Substitutions in a minibinder against a Rap1a immunity protein domain

The target is a Rap1a immunity protein domain-containing protein from an Acetobacteraceae bacterium.

Target sequence: MKFSIKKSVLLASLLPAACFFFSSPQASAQRISKINGETLNHLCSTPKQFPICDAYLSGVADSEVWAAKYDEKVTRQAVPEAFCVPPAQSLGQMRGLVSAWLKAHPETGKAPAGKAVYLALHGSYPCQGAAAEKPETEAQKAQ

Starting binder: SIKEFEKLYKKAQNGELSPQEARQIAAEILDYMVENYGNDDSDVNEEELYRLIDYFRFFTFLQFFSRFFS

Backbone model:
Amino acid sequence: MKFSIKKSVLLASLLPAACFFFSSPQASAQRISKINGETLNHLCSTPKQFPICDAYLSGVADSEVWAAKYDEKVTRQAVPEAFCVPPAQSLGQMRGLVSAWLKAHPETGKAPAGKAVYLALHGSYPCQGAAAEKPETEAQKAQ
Amino acid sequence: SIKEFEKLYKKAQNGELSPQEARQIAAEILDYMVENYGNDDSDVNEEELYRLIDYFRFFTFLQFFSRFFS
Repeated sequence: MKFSIKKSVLLASLLPAACFFFSSPQASAQRISKINGETLNHLCSTPKQFPICDAYLSGVADSEVWAAKYDEKVTRQAVPEAFCVPPAQSLGQMRGLVSAWLKAHPETGKAPAGKAVYLALHGSYPCQGAAAEKPETEAQKAQ
Repeated sequence: SIKEFEKLYKKAQNGELSPQEARQIAAEILDYMVENYGNDDSDVNEEELYRLIDYFRFFTFLQFFSRFFS
């Protein structure tokens, strides 16, 4: 992996065609990790890889909390979280549930890992309080 | 390499990186960890791996931090 912050581009590229070429959508395609659900399942099922799995899962779980808070701040409306992990849940327990879910849903293996994790956590950790039921009617939670 | 992520970390501490750059760096760190530590045959360099994990968490947080305040 290389970060191409090259000063030589400033010296040689006064060509208008180069600027036109750089406006292509390539930058958008590079914002997403290349890991899919199959790779994620491997990371979360292999003890030597657990530190990578745990870092990713905790990052997604934490991001959901902040994404919901950000959306609520912007829209001025309460936004339900896609999943609710209990505070007592360990990363190892979460890893086990996600791994089991991914094995039960091999159709998610080709999806981006972030989508696969959201689906796994959504299915494993519903946001219904202790006894309350809250049906999932919001389509955006499925995406 | 880890040296490049260390340089980017220092740039971020100086406020020199955008939220989009932080998101891209986090994705690159994740891909790097999987490529270099995602196999059972990889060398056991736990110190390097945990430094990469720390950078990953930092840049993941940084992308949200800027969005939250912008």

All structures and outcomes here are computed, and none has been confirmed by experiment.

The first variant changes binder Ser42 to Asn, in a loop where the serine backbone hydrogen bonds to target Lys48. It scores level with the starting design, which remains the baseline. Asn42 only grazes Lys48, so that bond may contribute little.

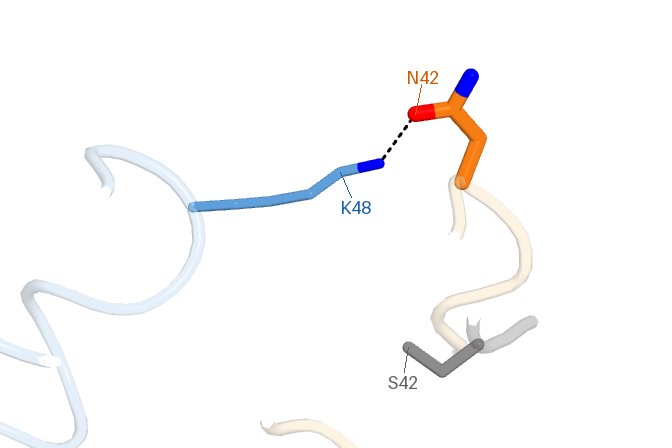
Ser42 to Asn beside target Lys48, with the old side chain gray, the new one orange and target residues blue. Only one of the repeated predictions is pictured each time, with dashes for its possible hydrogen bonds; only those that persist from model to model count as bonds in the text.

Leu30 to His replaces a side chain in the binder's second helix that packs against target Ile35 and Tyr56. The calculation strongly disfavors it and finds no reliable binding mode. A polar imidazole is probably a poor partner for this hydrophobic patch.

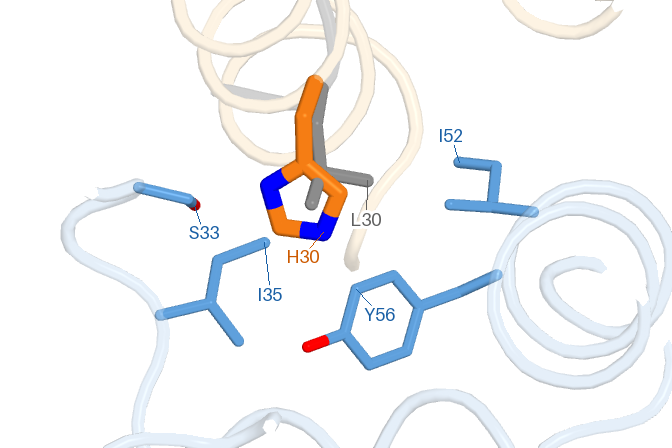
Leu30 to His, overlaid on the earlier pose, with target Ile35 and Tyr56.

Next, Arg23 to Asp, Gly38 to Leu and Leu49 to Ser come together. Arg23 brushes target Ile32, Gly38 lies near target His42, Gln49 and Ile52, and Leu49 packs on that same Ile52. The variant scores far below the baseline, and its placement is uncertain. Crowding at 38 or lost hydrophobic contact at 49 could be responsible, but the effects cannot be separated.

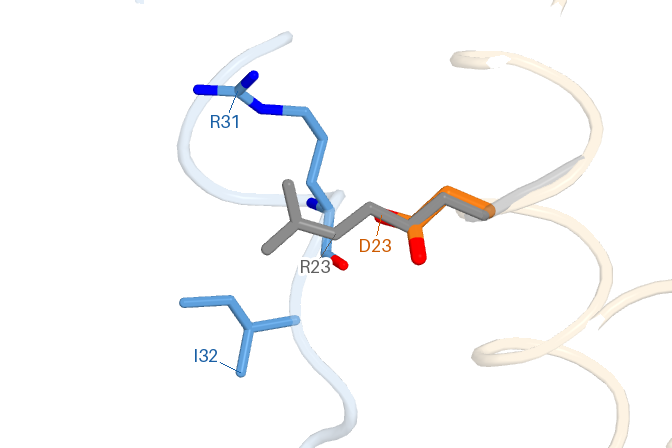
Arg23 to Asp, overlaid on the earlier pose, near target Arg31 and Ile32.

Phe56 to Tyr adds a hydroxyl to a ring in the binder's third helix that rests on target Ala55 and Tyr56. This is predicted to stabilize the complex and becomes the baseline. The ring keeps both partners, while binder Val34 loses contact with target Leu43. The hydroxyl may suit a partly exposed site, though no new hydrogen bond explains the gain.

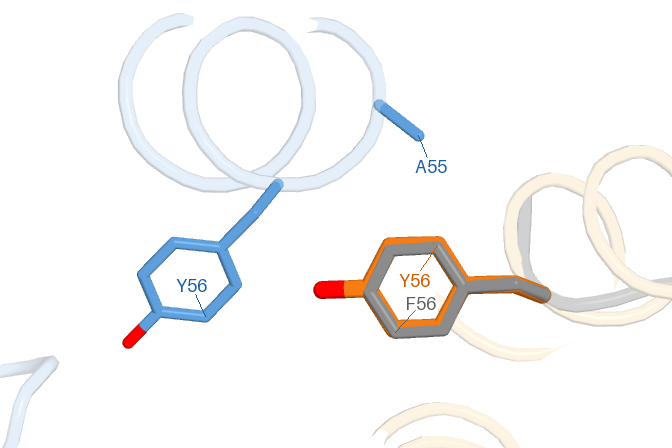
Phe56 to Tyr against target Ala55 and Tyr56.

One turn earlier, Ile53 to Pro alters a residue packed on target Pro51 and Ala55. The result scores far below the baseline, with no dependable pose. Proline lacks the backbone NH that a helix needs, so it likely distorts the helix as well as removing packing surface.

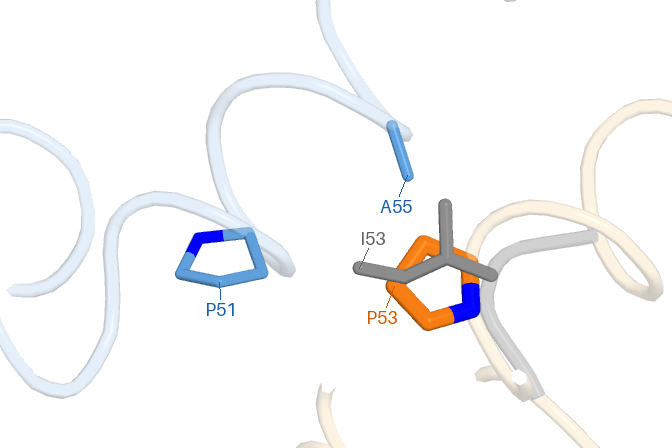
Ile53 to Pro near target Pro51 and Ala55.

In the second helix, Asp31 to Tyr replaces a residue that hydrogen bonds to target Ser33 and the backbone of Lys34, and packs against both. A large destabilization is predicted. Tyr31 makes no consistent contact, suggesting that a bulky ring cannot stand in for the short carboxylate along this target loop.

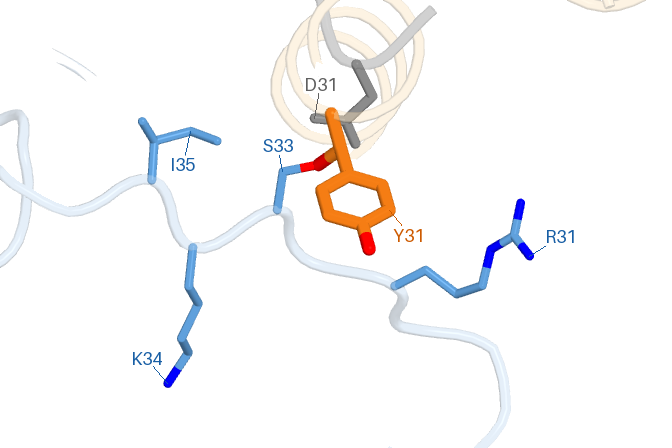
Asp31 to Tyr beside target Ser33, Lys34 and Ile35.

Thr60 to Lys lengthens a binder side chain that only skims target Gly59 and Ser63. The calculation is essentially indifferent, and the baseline stays. Lysine does pack on Gly59, but that alone seems to add little.

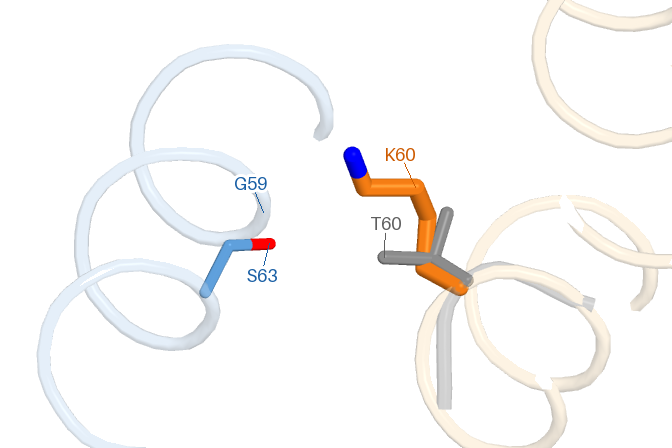
Thr60 to Lys near target Gly59 and Ser63.

Thr60 to Lys is then combined with Gln20 to Glu, at a position with no steady target contact, and Leu30 to Ile, over target Ile35 and Tyr56. This variant scores above the baseline, and all three are carried forward. Glu20 remains uninvolved, Ile30 packs on Tyr56, and Lys60 meets target Gly59 while hydrogen bonding to Ser63 and the backbone of Ala142. The backbone of binder Asn39 gains a bond to target Gln49, and binder Met33 leaves target Ile52. Lysine was neutral alone, so the benefit may come from the other substitutions or from the combination.

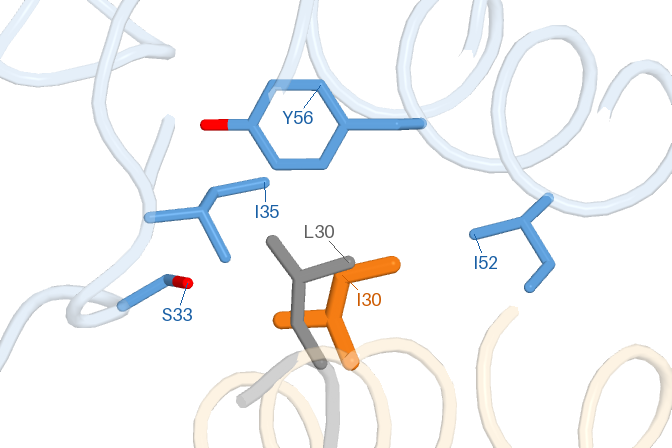
Leu30 to Ile with target Ile35 and Tyr56.

Another variant combines Asn39 to Asp, Asp41 to Glu and Tyr56 to Leu. The Asn39 backbone bonds to target Gln49, Asp41 has no regular partner, and binder Tyr56 covers target Ala55 and Tyr56. The set is heavily disfavored by the calculation and yields no trustworthy pose. Losing the aromatic ring is a plausible cause, although the loop changes could matter too.

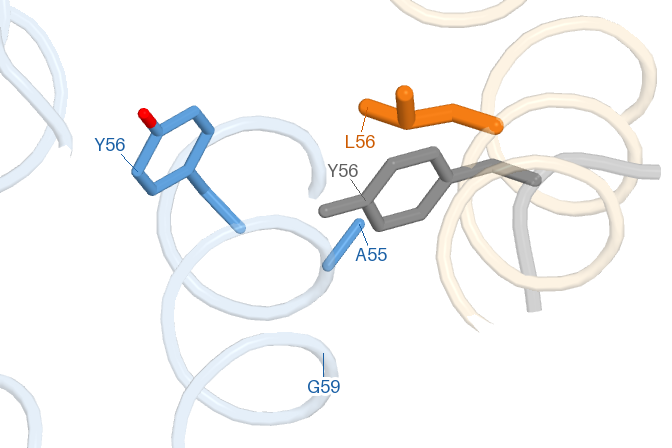
Tyr56 to Leu near target Ala55, Tyr56 and Gly59.

Ile29 to Thr affects a second-helix position with no lasting target contact. It scores above the baseline and is kept. Thr29 also stays clear of the target, but target Gln49 trades its bond to binder Asn39 for bonds to Asp40 and the Gly38 backbone. The effect is presumably indirect, perhaps a shift in how the helix presents the following loop.

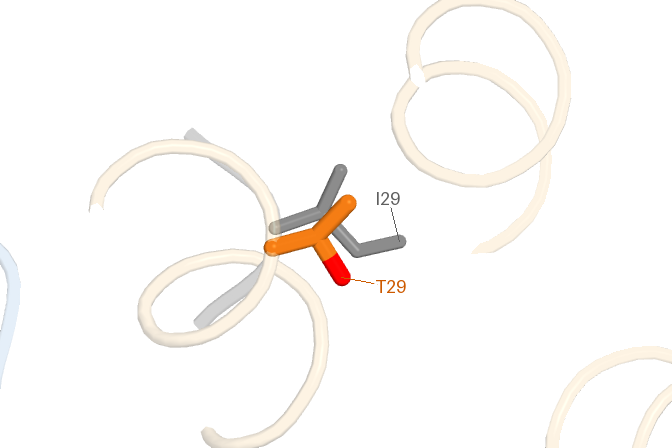
Ile29 to Thr, with no target residue near enough to draw.

Asp31 to Trp revisits the aspartate bonded to target Ser33 and the Lys34 backbone. It is predicted to destabilize the complex severely. The indole packs on target Lys34 and Ile35 but makes neither hydrogen bond, and the added surface apparently cannot compensate.

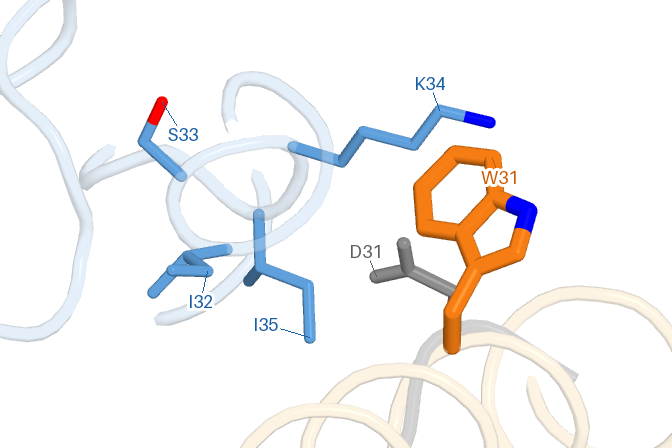
Asp31 to Trp beside target Ser33, Lys34 and Ile35.

Arg23 to His is paired with Asp43 to Ser. In the current baseline, Arg23 packs on target Gln30 and bonds to its backbone, while Asp43 sits at the fringe of target Lys48. The calculation disfavors the pair. His23 bonds to the backbone of target Arg31 instead, and Ser43 loses contact. Binder Glu28 and Asp31 reach target Gln30, and Val44 reaches Lys48, but Gly38 and Asp40 lose their bonds to target Gln49, which may outweigh those gains.

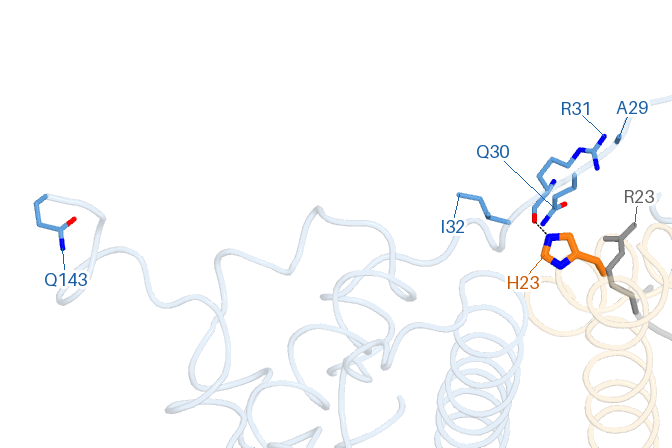
Arg23 to His near target Gln30 and Arg31.

Arg23 to Ser changes the same Gln30 partner, this time with Arg67 to Asn, where the arginine lightly touches target Ala67, Tyr70 and Lys141. This scores below the baseline. Ser23 just reaches target Arg31, and Asn67 just reaches Tyr70. Losing the bond to Gln30 may be the cost, though neither substitution is isolated here.

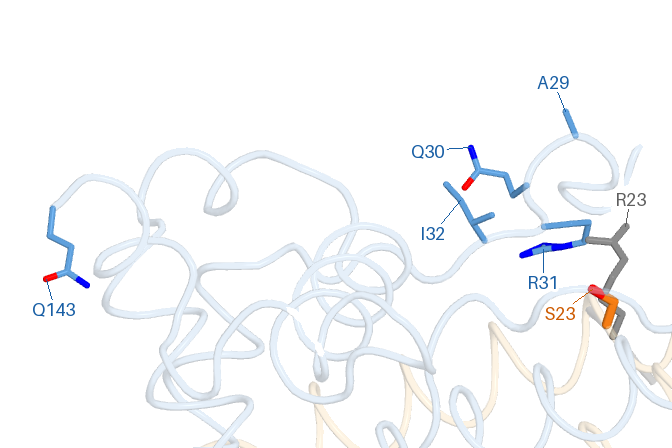
Arg23 to Ser near target Gln30 and Arg31.

Arg67 to Gly, on its own, removes the side chain behind those light contacts. Predicted stability is about unchanged, so it is not adopted. Gly67 stays marginally near target Tyr70. Elsewhere, binder Gln24 meets target Ala29, and Glu20 forms a salt bridge with target Arg31, which also comes near the like charge of binder Arg23. Arg67 looks dispensable, hinting that position 23 mattered more in the previous pair.

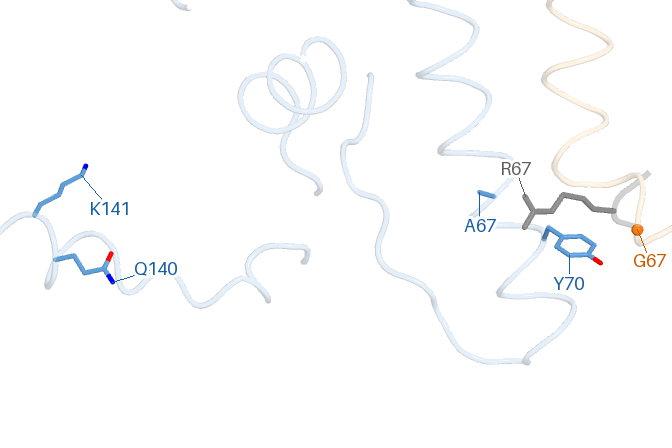
Arg67 to Gly near target Ala67, Tyr70 and Lys141.

Asp31 to Glu adds one methylene to the carboxylate that engages target Ser33 and Lys34. The variant scores below the baseline. Glu31 keeps the packing and the bond to the Lys34 backbone but misses the bond to Ser33, and binder Gly38 loses its bond to target Gln49. Side-chain length seems to matter here even when charge is preserved.

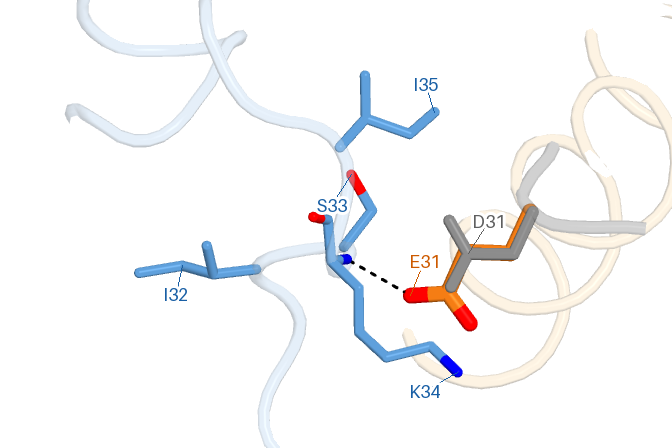
Asp31 to Glu beside target Ser33 and Lys34.

In the binder loop, Asp40 to Phe replaces a residue that hydrogen bonds to target His42 and Gln49 and, through its backbone, to Lys48. The calculation disfavors this by a wide margin. Phe40 hardly reaches Gln49, and binder Ser42 also lets go of Lys48. A nonpolar ring cannot supply the carboxylate's bonds and probably dislodges the loop.

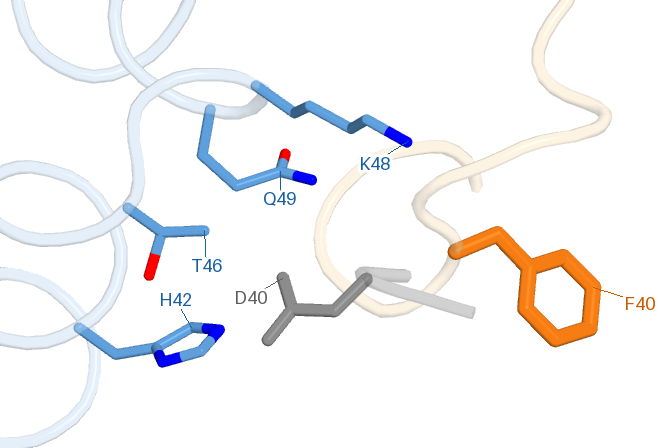
Asp40 to Phe among target His42, Lys48 and Gln49.

Near the binder's C terminus, Ser66 to Leu accompanies Phe68 to Tyr. Ser66 has no steady partner, whereas Phe68 packs on target Trp66 and Tyr70. The pair is predicted to stabilize the complex and becomes the baseline. Tyr68 extends its packing to target Lys69 and Lys73, and its backbone bonds to Lys73, although binder Lys60 loses its bond to target Ser63. The broader contact could explain the gain, but Leu66, still off the interface, may help by favoring helix formation.

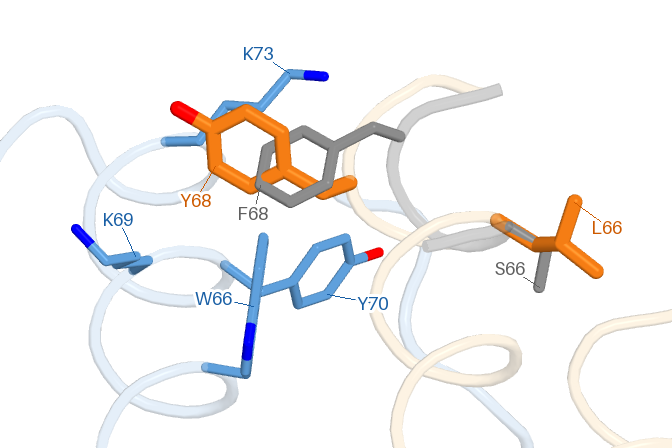
Phe68 to Tyr and Ser66 to Leu, with target Trp66, Lys69, Tyr70 and Lys73.

Asp31 to Glu is then tried with Tyr56 to Val, changing both the partner of target Ser33 and Lys34 and the ring over target Ala55 and Tyr56. It scores far below the baseline and has no well-defined pose. Glutamate alone cost less in an earlier baseline, so shrinking the ring probably adds to the penalty.

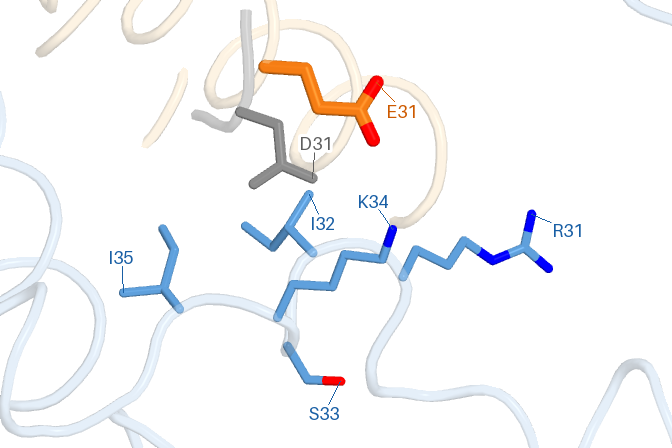
Asp31 to Glu near target Ser33 and Lys34.

Ile30 to Leu comes with Lys60 to Ser. At this point Ile30 packs on target Ile35 and Tyr56, and Lys60 on target Gly59. The pair is predicted to destabilize the complex sharply. Leu30 keeps both partners and adds target Ser33, while Ser60 only skims target Ser63. Binder Gln24 loses its packing on target Arg31, and binder Arg23 approaches that like charge. These shifts do not clearly explain so large a drop, but they suggest that positions 30 and 60 may work together.

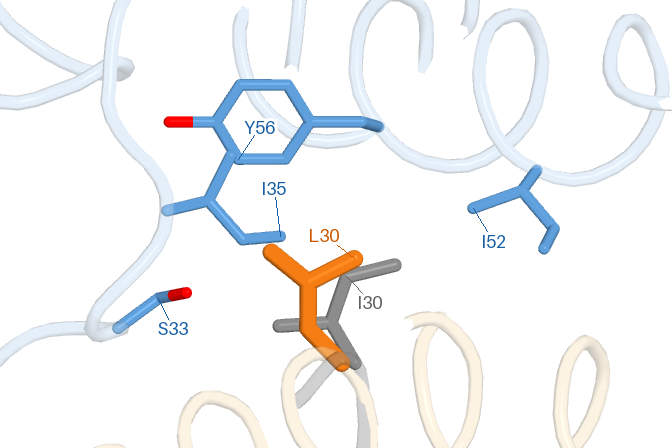
Ile30 to Leu with target Ser33, Ile35 and Tyr56.

The best design overall carries Gln20 to Glu, Ile29 to Thr, Leu30 to Ile, Phe56 to Tyr, Thr60 to Lys, Ser66 to Leu and Phe68 to Tyr. It scores far above the start and has a confidently predicted interface.

Final binder: SIKEFEKLYKKAQNGELSPEEARQIAAETIDYMVENYGNDDSDVNEEELYRLIDYYRFFKFLQFFLRYFS

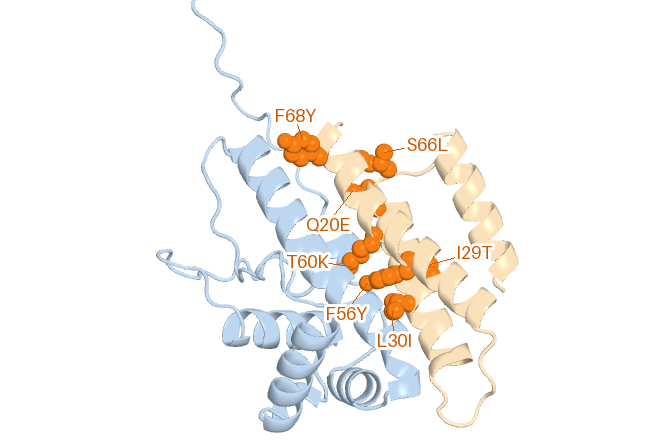
The final complex, with the target pale blue, the binder pale orange and the changed side chains as orange spheres.

For this target, the predictions favor two aspartate anchors on the binder: Asp31 against target Ser33 and Lys34, and Asp40 against target His42 and Gln49. They also favor hydrophobic packing, with an aliphatic residue at 30 on target Ile35 and Tyr56, Ile53 on target Pro51 and Ala55, and tyrosine at 56 on target Ala55 and Tyr56. Binder Phe61, Phe64 and Tyr68 extend the interface around target Trp66. Ile30, Lys60 and Tyr68 are supported only in combinations, while Thr29 appears to help from outside the interface, and positions 42 and 67 seem tolerant. The calculations argue against rings at 31 or 40, a longer acid at 31, histidine at 30 and proline at 53, and less conclusively against replacing Arg23 or making position 56 aliphatic.